# Shaping a minibinder against a ketosteroid isomerase-like protein

The target is a ketosteroid isomerase-like protein from Sphingomonadales, and the binding site spans parts of its helices, strands and loops.

Target sequence: MSSLHQPHSTDEVLLREFVRCFVEDDPTSLLAMLSPDCEWTVMPTGERFDGLSEIAGLMDKVQQARTHSSEARLEIRDAFVGDGHLCIEFLHRGVIAAGFGGGASDVASGTIFEIDFCATALLRDGKIVRVREYFDHMQLTTPPGQRPRFFS

The binder is an 80-residue miniprotein that meets this site mainly through its helices 1 and 3.

Starting binder: SRRRRKFPQFDIMMKFIQLLGLAASGEDKDEARRLAEELLEEMRDMLENAEEYGLTEDQIELIERMIAIVERIIEELDRS

Folding the sequences together gives this model.
């Protein structure tokens, strides 16, 4: 069935808030969107965080990681709703100082790391009941000019 | 029964990103060194006990690459 897109549908309002929470690094508001029994899974590692307490711990770790790397850019590539899901595709980009990871890691001065993410959130009764994050963890240690081509 | 250790891959990745940010900013070299040494110790322990952590070949490769970068960061800190 073709979707009748109405601006500011309930799901679109939730999508905009979900995106805002990532872009503005707002874990308090993000936790407020979650059902008390929400499951958050980091798909490449298989790590699962069940319920608000464990997910808050996850968000604390992410926030600590961003303290000095938030000059890194979190760029939204796309965001959409469909079939009771929110989806965000985003890029986490950061700058590696000259000389660190130098000759061995092959990052040049001012070169960035780039990690492509996709996060999906399943909605139920106006709350998020499940989040899945997808990414290639090898991108963390592979400069953009040296990244393998995925799926080809 | 064999002892298993939970592999905290996401936590290690977050510490690694934190270290990269500290190193790139240059704001606190003492904290950067402290975090680098902590991370290096944790990652070396994981490689030494890979079976107990249940590491896959991909996870071992990731950890080895991260160690190499962390060692380079320590070398740069030692030169300054």
């Amino acid at each position: 069935m073709s979707s009748l897109h109405q601006p500011h549908s309930t799901d679109e309002v939730l999508l905009r808030e979900f995106v805002r929470c990532f872009v503005e690094d707002d874990p308090t508001s993000l936790l407020a969107m979650l059902s008390p029994d929400c499951e958050w899974t980091v798909m490449p590692t298989g790590e699962r965080f069940d319920g608000l307490s464990e997910i808050a711990g996850l968000m604390d770790k992410v926030q600590q990681a961003r303290t000095h790397s938030s000059e890194a850019r979190l760029e939204i590539r796309d965001a959409f709703v469909g079939d009771g899901h929110l989806c965000i595709e985003f890029l986490h980009r950061g700058v590696i100082a000259a000389g660190f990871g130098g000759g061995a890691s092959d990052v040049a001065s001012g070169t960035i790391f780039e990690i492509d993410f996709c996060a999906t959130a399943l909605l139920r009764d106006g709350k998020i009941v499940r989040v899945r994050e997808y990414f290639d963890h090898m991108q963390l240690t592979t400069p953009p000019g040296q990244r393998p081509r995925f799926f080809s | 029964s064999r002892r298993r250790r939970k592999f905290p891959q996401f936590d290690i990745m977050m510490k690694f990103i934190q270290l990269l940010g500290l190193a790139a900013s240059g704001e606190d070299k003492d904290e950067a060194r402290r975090l680098a040494e902590e991370l290096l110790e944790e990652m070396r322990d994981m490689l030494e006990n890979a079976e107990e952590y249940g590491l896959t070949e991909d996870q071992i490769e990731l950890i080895e690459r991260m160690i190499a970068i962390v060692e380079r960061i320590i070398e740069e800190l030692d030169r300054s």

Nothing here is measured: every structure and every effect on binding is a computed prediction. Each trial makes two replacements in the binder and is compared with the best design so far, so neither replacement can be judged alone.

## The contact face of helix 1

Does changing methionine 14 to isoleucine and leucine 20 to tyrosine give a gain-of-binding variant? No, it is predicted to lose binding. Met14 originally lies against the target's Lys61, Val62 and Ala65, and Leu20 against its Phe113. The variant has no reliable placement, so its contacts cannot show what goes wrong.

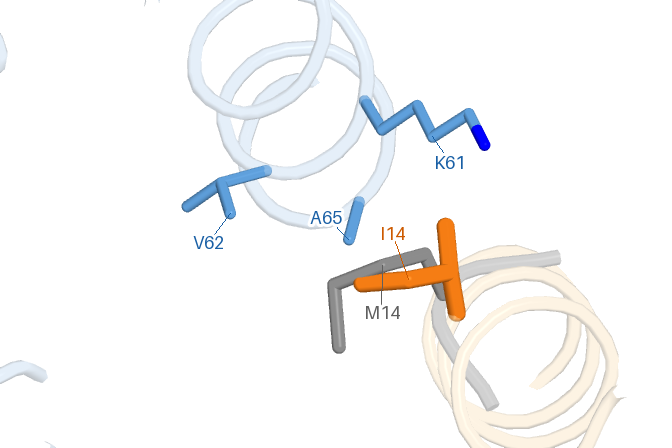
Methionine 14 to isoleucine near the target's Lys61, Val62 and Ala65; close-ups show old side chains gray, new ones orange and target residues blue. Each close-up shows one of several predicted models, with close polar atoms joined by dashes; some don't hold up in repeat predictions, and the text doesn't count them.

What's the verdict on phenylalanine 16 to leucine with alanine 23 to arginine? Unfavourable, with weaker predicted binding. Phe16 covers the target's Leu140 and Thr141, and Ala23 meets its Phe100. The variant's position is uncertain, but losing a ring or crowding in a long, charged side chain could each disturb these largely nonpolar contacts.

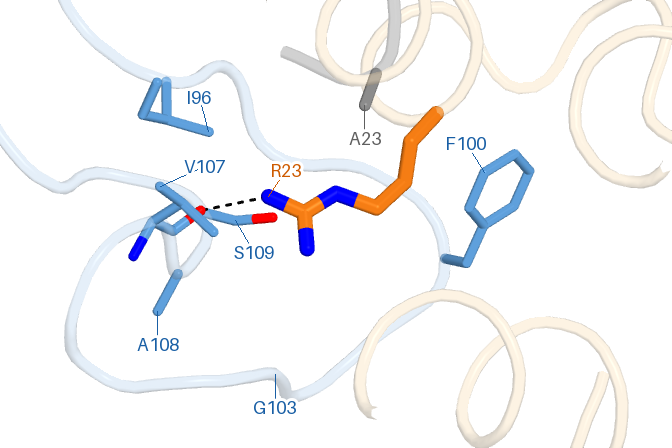
Alanine 23 to arginine, with the target's Ile96, Phe100 and Val107.

How do phenylalanine 10 to valine and aspartate 58 to serine affect affinity? Predicted affinity increases, and both are carried forward. Phe10 touches the target's Val42, Leu58 and Val62; Val10 keeps Val42 and a backbone hydrogen bond to Glu47, and now rests on Glu47 and Phe49. The binder's Gln9 gains a backbone hydrogen bond to Glu47 too, suggesting that the smaller residue lets the helix settle against this strand. Position 58 only grazes the target in either form.

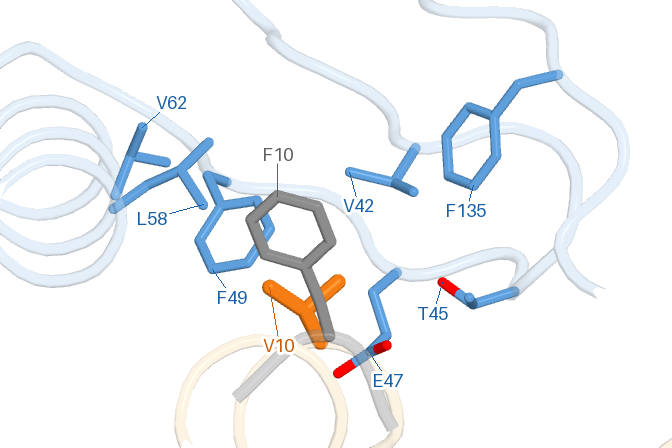
Phenylalanine 10 to valine among the target's Val42, Glu47, Phe49, Leu58 and Val62.

## Helix 3 and its partner helix

After glutamate 61 to aspartate and leucine 62 to lysine, does the binder hold on more or less avidly? Far less avidly, the prediction suggests. Both original residues lean on the target's Met138, and Leu62 also on its His137 and Thr141. No trustworthy complex emerges; aspartate may lack the reach, or lysine's charge may be awkward to bury.

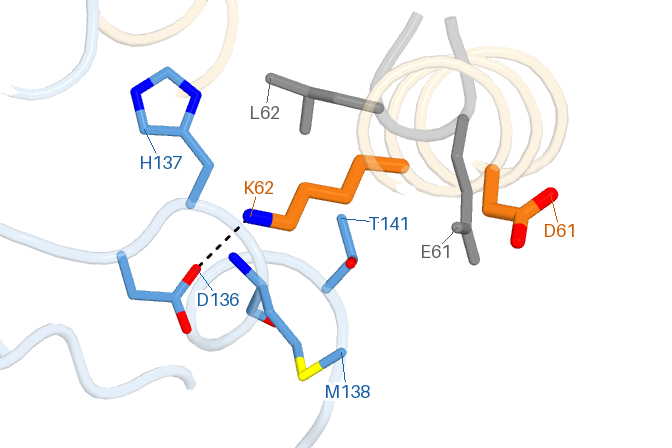
Leucine 62 to lysine and glutamate 61 to aspartate, by the target's His137, Met138 and Thr141.

Do phenylalanine 16 to arginine and alanine 24 to leucine render the binder less effective? Yes, it is predicted to bind much less effectively. Phe16's contacts with the target's Leu140 and Thr141 are again at stake, while Ala24 only brushes its Ala97 and Phe100. The variant finds no clear position. With two setbacks involving position 16, its ring may matter.

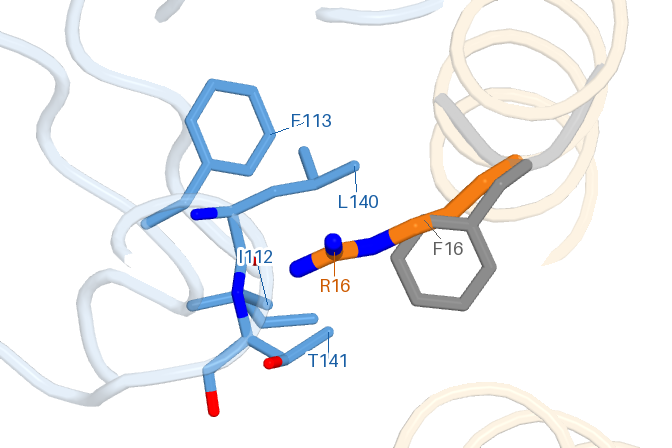
Phenylalanine 16 to arginine, laid onto the earlier pose near the target's Phe113, Leu140 and Thr141.

Should leucine 62 to asparagine with alanine 68 to proline count as a gain of binding? Yes, the predicted gain is large, and both are kept. Asn62 retains the target's His137 and Met138 but gives up packing on Thr141, and position 68 makes no lasting contact before or after. The new contacts are distant: the binder's Lys6 forms a salt bridge with the target's Glu54, and its Phe7 settles on Glu47 and Phe49. Proline often bends a helix and might adjust the fit, but the local contacts do not explain the gain.

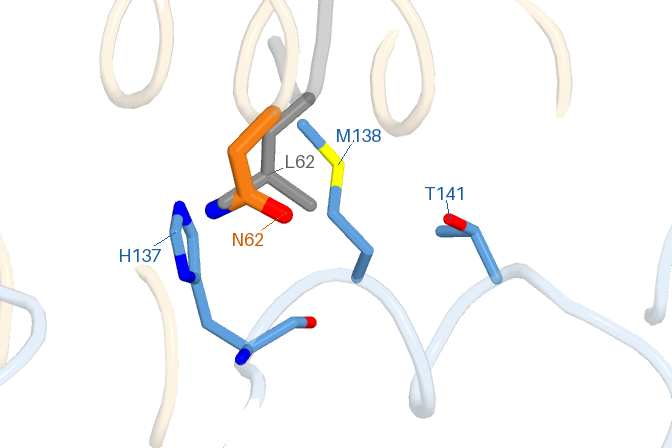
Leucine 62 to asparagine beside the target's His137, Met138 and Thr141.

How do proline 8 to lysine and isoleucine 73 to arginine fare? Very unfavourably, with much weaker modelled binding. Lys8 makes a backbone hydrogen bond to the target's Glu47, which proline hardly touches, but Arg73 abandons isoleucine's contact with the target's Phe100. The binder's Glu76 also leaves Phe100, and its Gln18 leaves the target's Gln64. One hydrogen bond apparently cannot repay these combined losses.

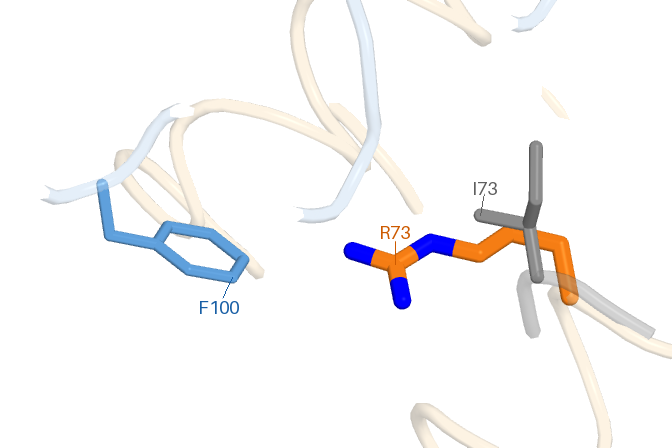
Isoleucine 73 to arginine near the target's Phe100.

What do methionine 14 to phenylalanine and arginine 65 to isoleucine do to affinity? Computed affinity falls sharply. Phe14 keeps methionine's contacts and adds the target's Leu58. Ile65, however, only rests on the target's Thr141, whereas arginine also packs on Met138 and hydrogen-bonds to Thr141 and Thr142. Isoleucine's side chain cannot make those bonds, a plausible cause of the decline.

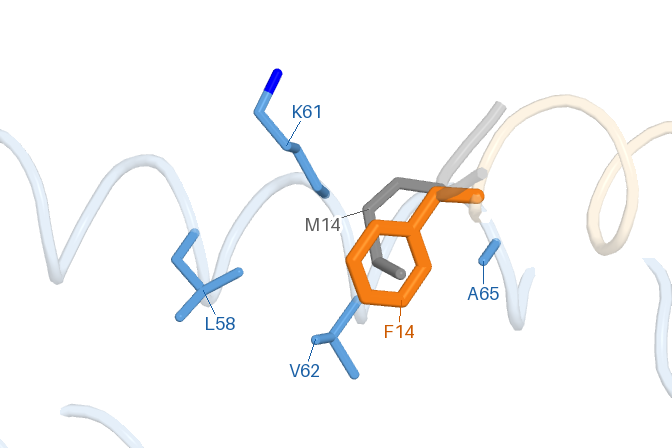
Methionine 14 to phenylalanine against the target's Leu58, Lys61, Val62 and Ala65.

## Around the ends of helix 1

With phenylalanine 7 to leucine and glutamine 9 to methionine, is binding more or less avid? Much less avid, by prediction. Leu7 loses the ring's hold on the target's Glu47 and Phe49. Met9 keeps the target's Thr45 and the backbone bond to Glu47, but no longer packs on Glu47. The binder's Lys6 salt bridge and Ile73 contact also go, although its Asp11 gains packing on the target's Lys61. The grip on the strand seems to loosen.

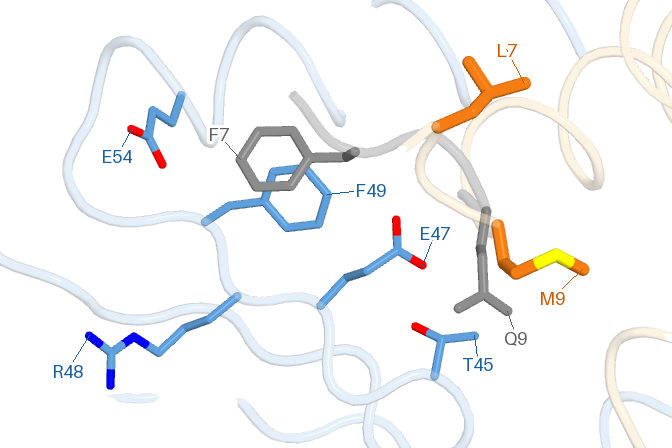
Glutamine 9 to methionine and phenylalanine 7 to leucine, by the target's Thr45, Glu47, Phe49 and Glu54.

Do alanine 23 to asparagine and methionine 66 to asparagine make a less effective binder? Yes, far less effective in the prediction. Ala23 sits against the target's Phe100, while Met66 skims its Thr141. The variant cannot be placed with confidence. Asparagine favours helices less than either original residue, so the binder's own fold might suffer.

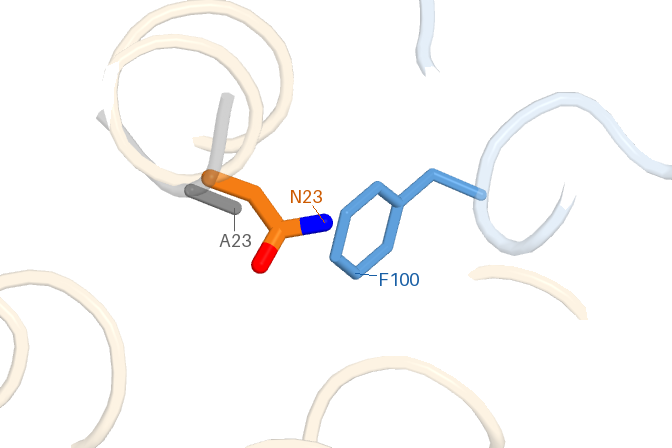
Alanine 23 to asparagine, laid onto the earlier pose beside the target's Phe100.

Is there a gain of binding from glutamine 9 to arginine and alanine 23 to methionine? No, a large loss is predicted. Gln9 fits against the target's Thr45 and Glu47, but with no dependable complex, arginine's contacts are unknown. Charged, polar and nonpolar replacements for Ala23 have now all accompanied losses, hinting at limited room beside the target's Phe100.

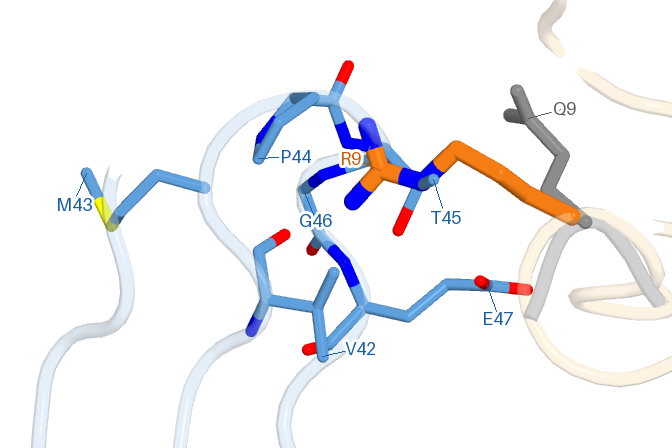
Glutamine 9 to arginine, laid onto the earlier pose near the target's Pro44, Thr45 and Glu47.

What's the verdict on proline 8 to histidine with serine 25 to leucine? Strongly unfavourable for predicted binding. Leu25 turns a glancing touch on the target's His68 into packing, while His8, like proline, scarcely meets its Glu47. The binder's Asp11 and Met66 gain contacts, but its Phe7 slips off Glu47. These changes hardly explain so large a drop, though proline may help position the neighbouring Phe7.

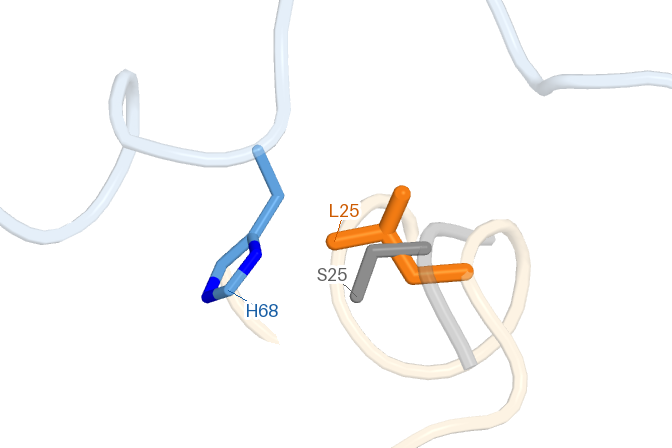
Serine 25 to leucine beside the target's His68.

## The central patch and its rim

How does affinity respond to isoleucine 17 to glutamine and isoleucine 69 to valine? It is predicted to drop steeply. Ile17 spans the target's Ala65 and Leu140, and Ile69 rests on its Thr141. In the variant the binder shifts, leaving Gln17 without a stable partner and Val69 just grazing the target's Ser109. The isoleucines probably help hold the helices in place.

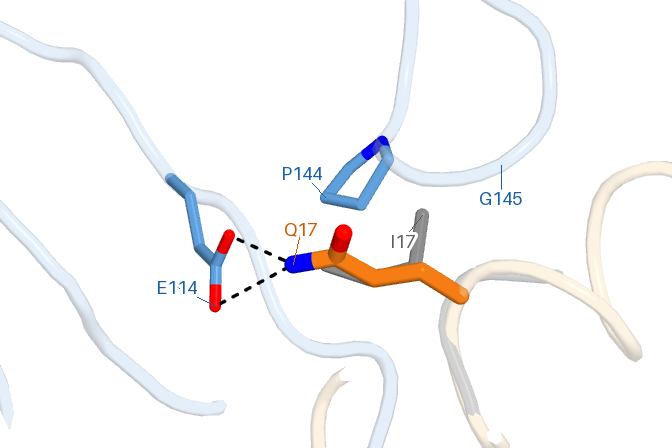
Isoleucine 17 to glutamine, with the old binder laid onto the new pose near the target's Glu114, Pro144 and Gly145.

After isoleucine 17 to asparagine and isoleucine 69 to tyrosine, does the binder bind more or less avidly? Far less avidly, as modelled. The same contacts with the target's Ala65, Leu140 and Thr141 are involved, and this time no convincing arrangement appears. Both trials put an amide on a nonpolar patch at position 17, a likely penalty, though position 69 may contribute.

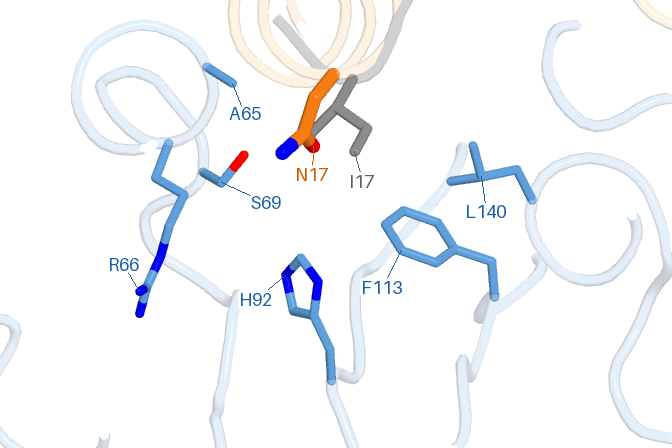
Isoleucine 17 to asparagine, laid onto the earlier pose among the target's Ala65, Phe113 and Leu140.

Do lysine 15 to aspartate and leucine 20 to asparagine leave the binder less effective? No, it is predicted to bind more effectively, and both are carried forward. Lys15 has no regular partner, whereas Asp15 forms a salt bridge with the target's Lys61. Asn20 keeps the target's Ile96, trades Phe113 for Val95 and hydrogen-bonds to the backbone of Ala97. The binder's Phe16 moves from the target's Thr141 to Ile96, and its Asp11 packs on Lys61. The new polar pairings seem to outweigh two costs: the binder's Arg5 nears the like-charged Lys61, and its Ile73 and Glu76 leave the target's Phe100.

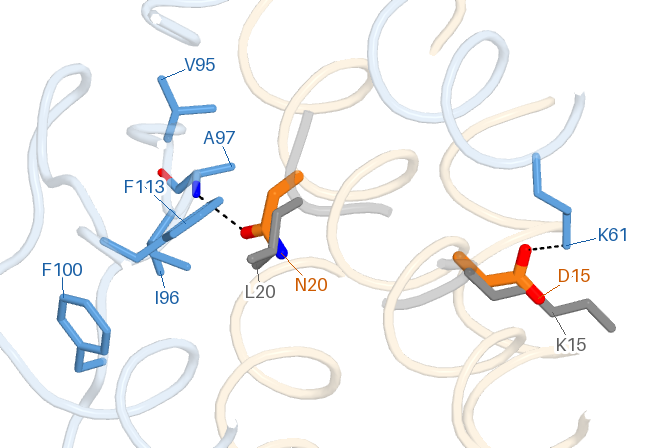
Leucine 20 to asparagine and lysine 15 to aspartate, with the target's Lys61, Val95, Ile96, Ala97 and Phe113.

Do asparagine 62 to glutamine and isoleucine 69 to glutamine yield a gain-of-binding variant? No, predicted binding is much weaker. In the best design so far, Asn62 hydrogen-bonds to the target's Thr141, and Ile69 packs on its Phe100 and Thr141. The variant's placement is unresolved, but a longer amide could miss that bond, and glutamine is a poor substitute for isoleucine's nonpolar surface.

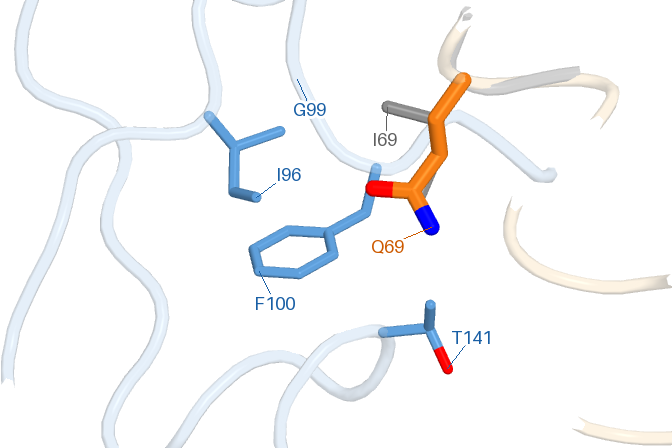
Isoleucine 69 to glutamine, laid onto the earlier pose near the target's Ile96, Phe100 and Thr141.

And what is the verdict on phenylalanine 7 to proline with arginine 72 to alanine? Unfavourable, with far weaker computed binding. Pro7 loses the target's Phe49 and only brushes its Glu47. Ala72 gives up arginine's hydrogen bond to the backbone of the target's Ala98 and its packing on Gly101. The binder's Lys6 salt bridge vanishes, as in the other trial replacing Phe7, suggesting that the ring steadies this loop.

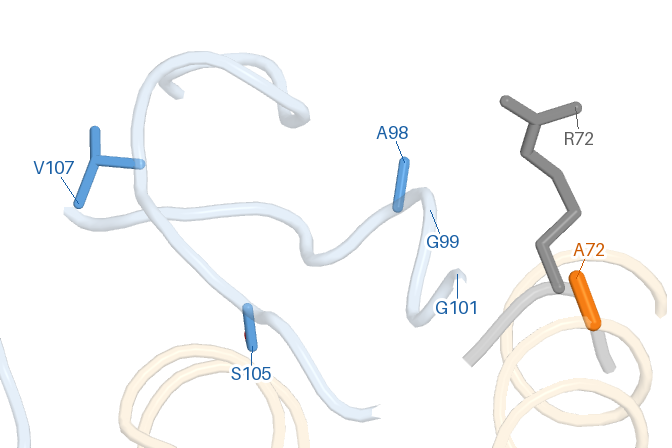
Arginine 72 to alanine beside the target's Ala98, Gly99 and Gly101.

## What the target asks of a binder

The best design overall carries Val10, Asp15, Asn20, Ser58, Asn62 and Pro68. Its interface is modelled with confidence, and it is predicted to bind far better than the starting design.

Final binder: SRRRRKFPQVDIMMDFIQLNGLAASGEDKDEARRLAEELLEEMRDMLENAEEYGLTESQIENIERMIPIVERIIEELDRS

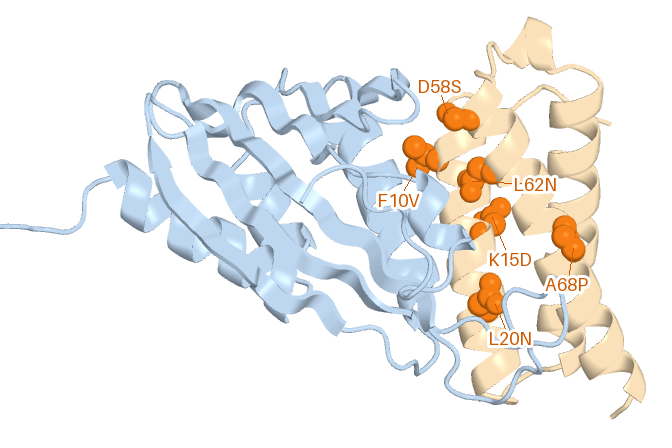
The final complex, with the target pale blue, the binder pale orange and side chains that differ from the start as orange spheres.

The predictions favor a nonpolar centre: the binder's Met14, Phe16 and Ile17 over the target's Val62, Ala65, Ile96, Phe113 and Leu140, with the binder's Ile69 on Phe100 and Thr141. Along the target's Glu47 and Phe49, they favor an aromatic ring at binder position 7, proline at 8, glutamine at 9 and a compact valine at 10.

Around this centre, they favor polar groups with specific partners. The binder's Lys6 and Asp15 complement the target's Glu54 and Lys61. Short asparagines at binder positions 20 and 62 hydrogen-bond to the target's Ala97 and Thr141, and long arginines at 65 and 72 reach its Thr142 and Ala98.

With the caution that every replacement comes paired, the predictions argue against polar residues at binder positions 17 and 69, anything larger than alanine at 23, removing the rings at 7 and 16, and trading away the arginines' hydrogen bonds.